The surface covered by the nanobody lay along a helix of the target, a RidA family protein from Actinomycetota, and extended onto the neighbouring loops and a strand. The helix offered mostly small or aliphatic residues and a glutamate, while its surroundings added aromatic, aliphatic and charged side chains.

The target sequence was: MTTRQTVEAAGEWGPKVGYSRAVRVGQHVHVAGTTSPGEGLEAQTRGALAIALGALAELGGTPEDVVRTRLYLTDVTQWEAAARAHGEIFGEIRPATTLLEVSKLIDADLLVELEVEAILP

The starting nanobody, numbered sequentially rather than by an antibody scheme, was: QVQLVESGGGLVQPGGSLRLSCAASGFTLSDFNNYWVRQAPGKGPEWLSHMSRDGSTIKYTDSVKGRFTISRDNAKNTLYLQMNSLKPDDTAVYYCVAINYEILGLVYWGQGTQVTVSS

Backbone model:
Amino acid sequence: MTTRQTVEAAGEWGPKVGYSRAVRVGQHVHVAGTTSPGEGLEAQTRGALAIALGALAELGGTPEDVVRTRLYLTDVTQWEAAARAHGEIFGEIRPATTLLEVSKLIDADLLVELEVEAILP
Amino acid sequence: QVQLVESGGGLVQPGGSLRLSCAASGFTLSDFNNYWVRQAPGKGPEWLSHMSRDGSTIKYTDSVKGRFTISRDNAKNTLYLQMNSLKPDDTAVYYCVAINYEILGLVYWGQGTQVTVSS
């Protein structure tokens, strides 16, 4: 039997929307879409990655376990700023990465939302 | 105004002990998940231990389990890491980290405190 472990979303929105911050089943961890405020895309990406990695750590994962990242930008022409923050952590790990543009994120000041997937040993 | 300040690092011999402190100001630590993270020279960050907001969940990575103890004093708004049986491999900069998992998530890092384990 494969157990299901979660990191709870903060506040009331986890139960209302029906989502978890992160879910682990067996070796597989999926971290929900993550944002963080900050001045500019690089700072927001750095913050969001740290939050996502914190949730991964709560489920027993490390950055070296990350196999997939997805970055959703409101302005893809600024992609290099997101890539700099991503590269600080993943420059040697080099997960499969998607970077693309979306029309909106949930808050107008947000420039990036990202997802992280990991496979634990 | 928000600040995490680590202290208690230093030089210690193998087998020794240190207690790290992380004083928070400008926010309440128990509103956040709390973590200790270390970075050794030439290595990526290692997430050592964490404590949930209400203190009910405490976990450690295998490399420190049984030797390190995370604790928090909510009245002093301070997180601690008791480090026993220190080894040269524990040499690193140690960071206190606070994360909330709200939709507009927040992460705060301390500046780090150096721990050196050497004979």

All structures and outcomes described here were predicted by a model, and none was measured in the laboratory. Initially, binder N33, Y35 and H50 gathered around target E58, framework W47 lay against the helix, and CDR3 reached from the helix to the loops. Each step introduced two mutations into the working design, the best variant up to that point.

In step 1, H to N at position 50 and G to T at position 105 were predicted to weaken binding. In CDR2, H50 had rested against target E58, while the backbone of G105 in CDR3 had hydrogen-bonded to target S36. The variant could not be placed reliably, so it is only an inference that branched threonine suited the loop poorly.

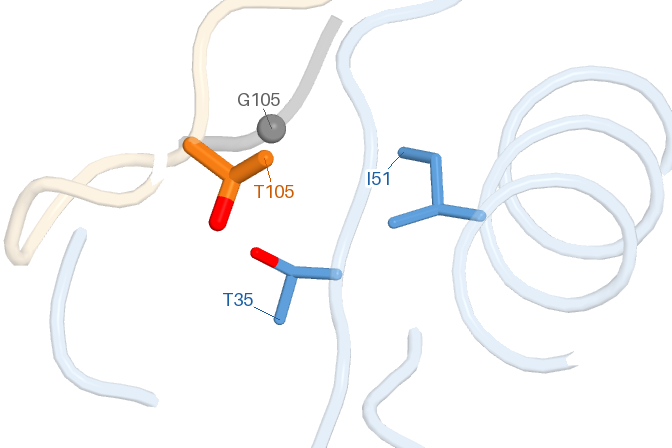
G to T at position 105 is shown near target T35 and I51, with the old residue gray, the new one orange and the target's residues blue. Dashes in these pictures mark polar contacts in a single prediction; only those that persist from model to model count as bonds in the text.

Step 2 combined I to H at position 99 with Y to K at position 101, and was expected to hurt. Both CDR3 residues had touched target I51. Binder Y101 had also lain against target V7, R21, A55 and E58, hydrogen-bonding to the last two. No dependable pose emerged, but a flexible, charged lysine probably could not replace the broad ring and its hydroxyl.

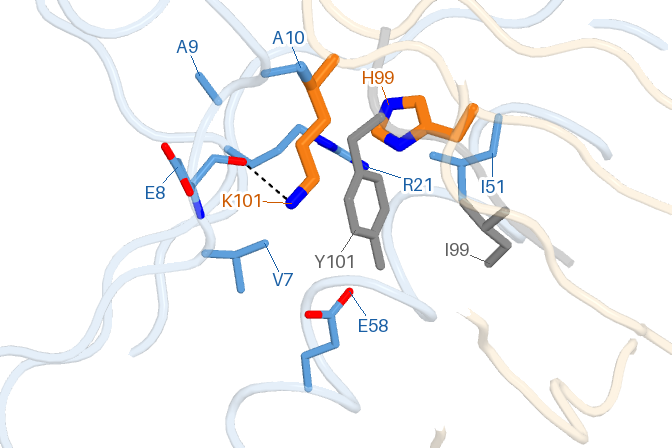
Y to K at position 101 and I to H at position 99 are shown with target A10, R21, I51 and E58.

K to I at position 59 and I to E at position 103, in step 3, were predicted to be damaging. K59 in CDR2 had only grazed target E58, whereas I103 in CDR3 had leaned on target W13. The new arrangement was uncertain, although a carboxylate would plausibly be a poor partner for that aromatic surface.

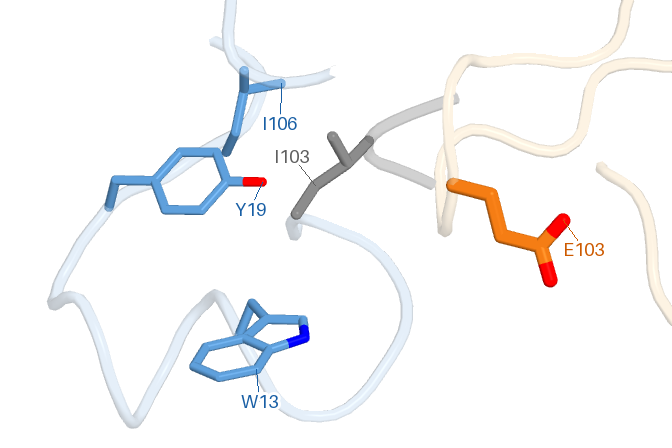
I to E at position 103 is overlaid on the earlier pose beside target W13, Y19 and I106.

With I to Y at position 99 and L to Y at position 106, the variant of step 4 was predicted to bind more weakly. The aliphatic originals had contacted target I51 and P37, respectively. The larger rings may have crowded the interface, but there was no trustworthy pose to confirm this.

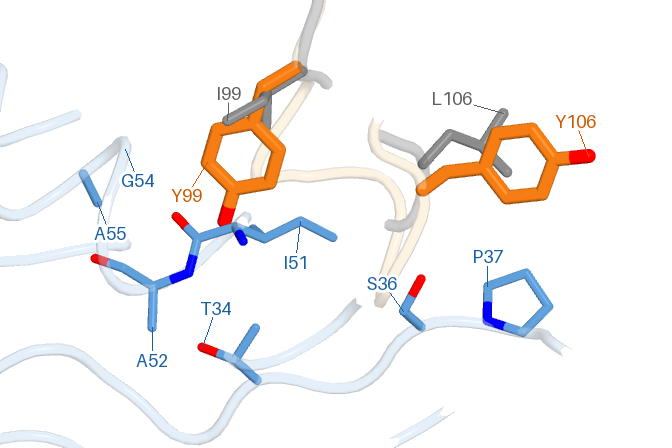
I to Y at position 99 and L to Y at position 106 are overlaid on the earlier pose near target P37 and I51.

Step 5, Y to W at position 101 with L to V at position 104, was predicted to weaken binding. Tryptophan is bulkier than tyrosine and lacks its hydroxyl, and valine is shorter than the leucine that had reached target D107 and L110. Either could have contributed, and the complex was not modelled with confidence. The starting sequence remained the working design.

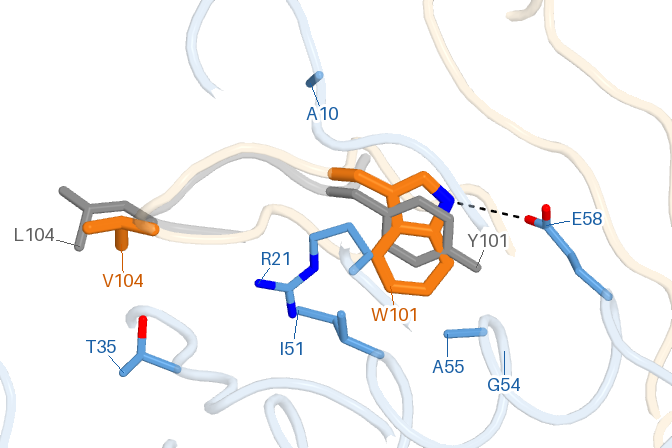
Y to W at position 101 and L to V at position 104 are shown with target R21, T35, I51 and E58.

In step 6, E to G at position 102 and G to P at position 105 were predicted to strengthen binding greatly. Binder E102 had contacted target A10 and hydrogen-bonded through its backbone to target R21, both of which glycine merely brushed. Proline gave up the hydrogen bond to target S36 and settled against target I51. Binder Y101 meanwhile left target E58 and gained a hydrogen bond to the I51 backbone, and binder L104 lost contact with target L110. Proline may have stiffened the loop and added nonpolar contact while glycine let it adjust, but their contributions could not be separated. Both mutations were carried forward.

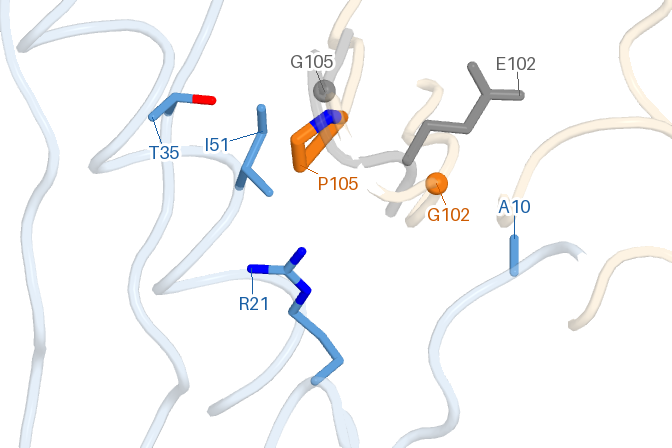
G to P at position 105 and E to G at position 102 are shown with target A10, R21, T35 and I51.

Step 7 introduced Y to R at position 101 and L to K at position 106, which were expected to hurt severely. The tyrosine had sat among target V7, R21, I51 and A55, and the leucine against target P37. No reliable pose was found, perhaps because positive charge was unwelcome beside that arginine and the nonpolar residues around it.

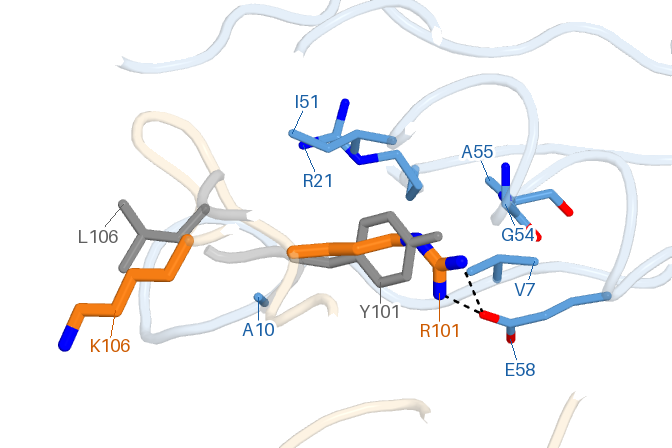
Y to R at position 101 and L to K at position 106 are shown with target V7, R21, I51 and A55.

After I to F at position 103 and V to L at position 107 in step 8, the nanobody was predicted to bind more tightly. Phenylalanine kept the contacts of isoleucine with target W13 and I106 and added target Y19. Leucine kept those of valine with target G47 and I51 and also reached target A50. Binder L106 drew away from target P37, but the larger hydrophobic side chains apparently filled their sites better. The pair joined the working design.

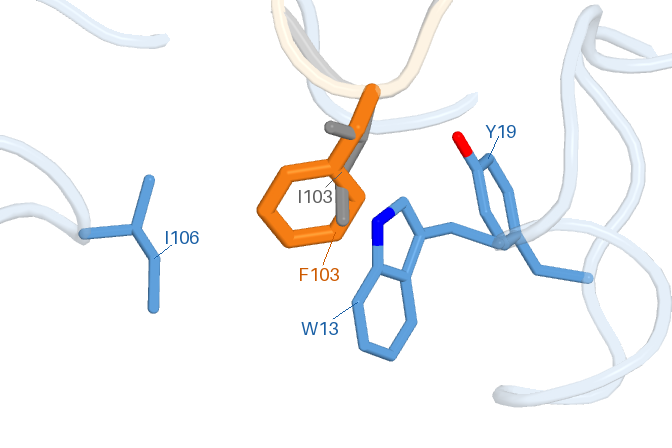
I to F at position 103 is shown with target W13, Y19 and I106.

Step 9 paired G to P at position 102 with L to Y at position 104, and was predicted to be highly damaging. Proline, like glycine, hardly met the target. Tyrosine added a hydrogen bond to target D107, which leucine had simply touched, and reached target I106 and L110. However, binder Y101 lost its hydrogen bond to target I51, and binder F103 lost target Y19. A distorted loop may therefore have outweighed the local gains.

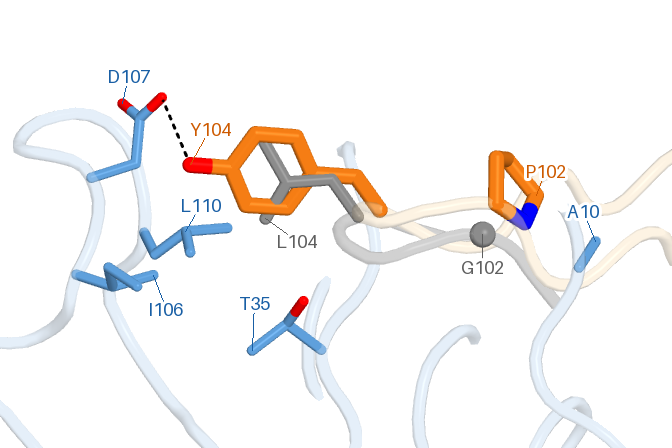
L to Y at position 104 and G to P at position 102 are shown with target A10, I106, D107 and L110.

In step 10, Y to T at position 101 and L to I at position 107 were predicted to weaken binding sharply. Threonine was probably too short to reproduce the tyrosine's hydrogen bonds to the target helix, and isoleucine reshaped a side chain that had covered target G47, A50 and I51. The variant's placement remained unresolved.

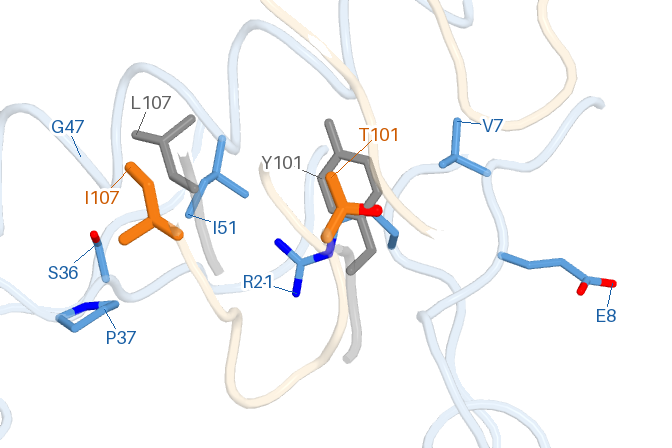
Y to T at position 101 and L to I at position 107 are shown with target V7, R21, G47 and I51.

P to N at position 105 and L to T at position 106, in step 11, were expected to hurt. Asparagine stayed against target I51 and added hydrogen bonds to target R21 and the T35 backbone, while threonine lost the leucine's marginal contacts. Elsewhere, binder N33 and Y101 lost hydrogen bonds to target E58 and I51, respectively, and binder F103 left target Y19, although Y101 regained its bond to E58. The new polar contacts seemingly did not compensate for this rearrangement.

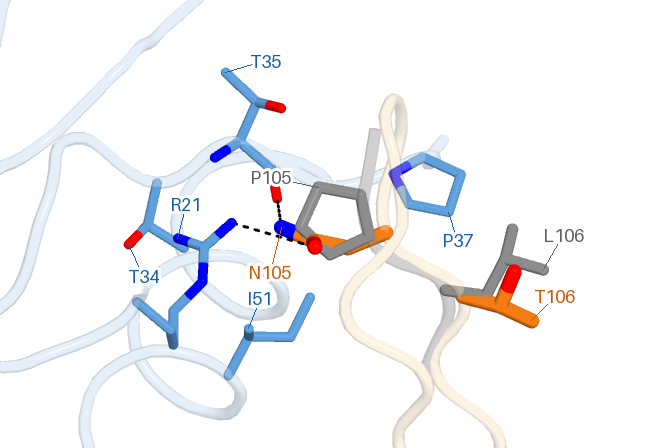
P to N at position 105 and L to T at position 106 are shown with target R21, T35, P37 and I51.

Step 12 applied Y to R at position 101 and L to K at position 106 to the current working design, and the variant was predicted to bind far more weakly. As in step 7, it had no credible pose. Because binder L106 now only skimmed target P37 and I51, loss of the tyrosine was the likelier cause.

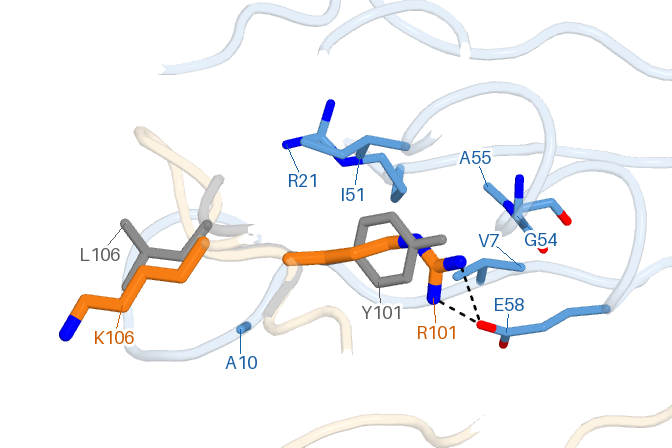
Y to R at position 101 and L to K at position 106 are shown near target A10, R21, I51 and E58.

In step 13, R to W at position 53 and Y to A at position 101 were predicted to be very damaging. R53 in CDR2 had touched target A10, and alanine removed the ring that had lain against target R21, I51 and A55. This presumably left a gap, although the new contacts could not be established.

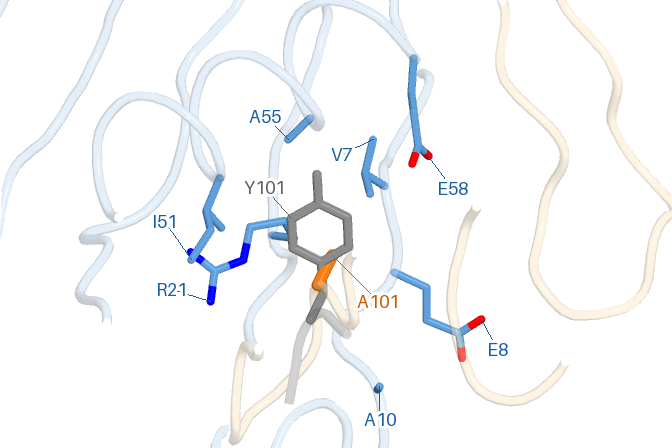
Y to A at position 101 is overlaid on the earlier pose among target A10, R21, I51 and A55.

Step 14, Y to I at position 35 with L to V at position 106, was predicted to weaken binding. In CDR1, Y35 had covered target G54 and hydrogen-bonded to target E58, whereas neither new residue held a lasting contact. Binder H50 gained contact with target G54 and A57, binder Y101 traded its bond to target I51 for one to E58, and binder L107 left target G47. Isoleucine probably lacked the reach and polarity for this part of the helix.

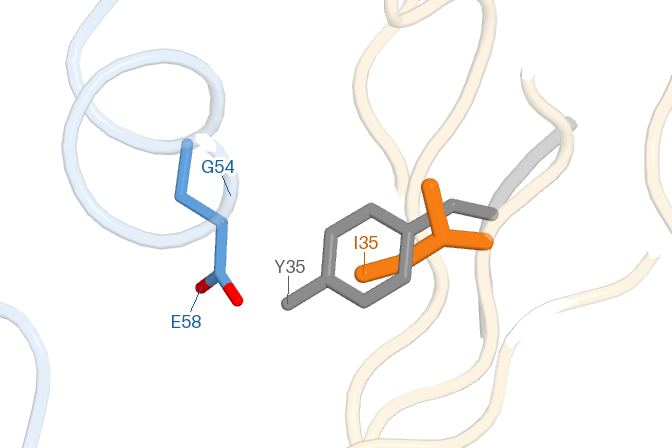
Y to I at position 35 is shown with target G54 and E58.

F to L at position 103 and P to G at position 105, in step 15, were expected to hurt greatly. Leucine retained target W13 and I106 but not Y19, and glycine made only glancing contact where proline had pressed on target I51. Binder G102 gained a backbone hydrogen bond to target R21, but binder Y101 lost its bond to I51. Reduced packing and a looser loop were plausible causes.

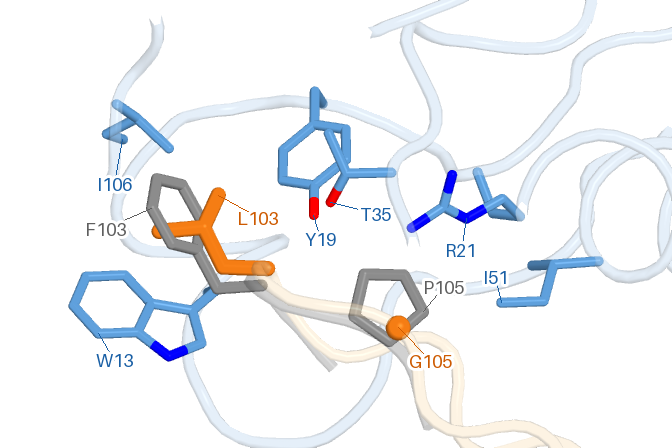
F to L at position 103 and P to G at position 105 are shown with target W13, Y19, I51 and I106.

Step 16 combined Y to K at position 101 with L to I at position 107, and the variant was predicted to bind much more weakly. Both original residues had gripped the helix around target I51. With no reliable structure the cause remained open, though the result resembled those of the other replacements of binder Y101.

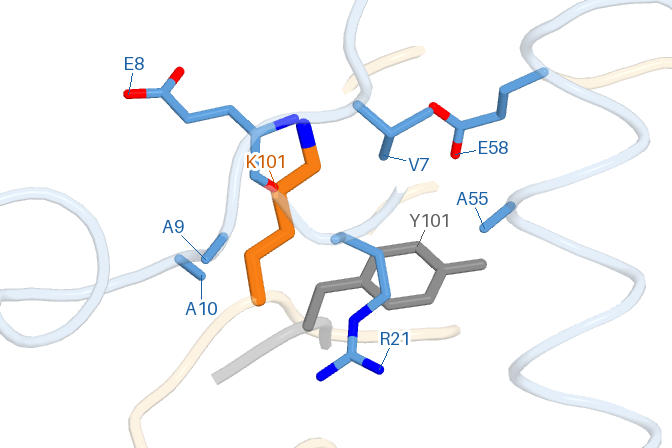
Y to K at position 101 is overlaid on the earlier pose near target A10, R21, A55 and E58.

The best design overall was that of step 8: QVQLVESGGGLVQPGGSLRLSCAASGFTLSDFNNYWVRQAPGKGPEWLSHMSRDGSTIKYTDSVKGRFTISRDNAKNTLYLQMNSLKPDDTAVYYCVAINYGFLPLLYWGQGTQVTVSS

It carried E to G at position 102, I to F at position 103, G to P at position 105 and V to L at position 107. It was predicted to bind far more tightly than the starting nanobody, and its interface was modelled with moderate confidence.

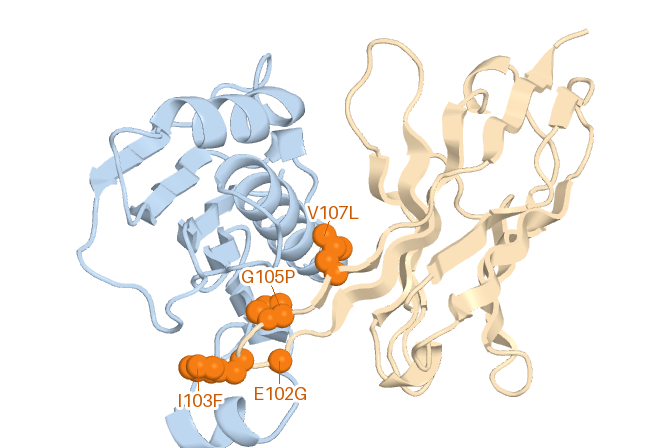
The whole final complex is shown with the target pale blue, the binder pale orange and the mutated side chains as orange spheres.

Because mutations always came in pairs, the preferences at single positions are inferences. The predictions favored nonpolar binder residues around target I51, namely I99, P105 and L107, along with an aromatic ring at position 103 against target W13, Y19 and I106, and glycine at position 102. They favored keeping tyrosine at position 35 beside target E58, supported by binder N33 and H50, with the unmutated W47 along the helix. Most consistently, they favored tyrosine at position 101, ideally hydrogen-bonded to the backbone of target I51 and A55. They disfavored variants that replaced this tyrosine, put charges at hydrophobic CDR3 positions, or gained hydrogen bonds elsewhere at the expense of the contacts made by binder Y101 and F103.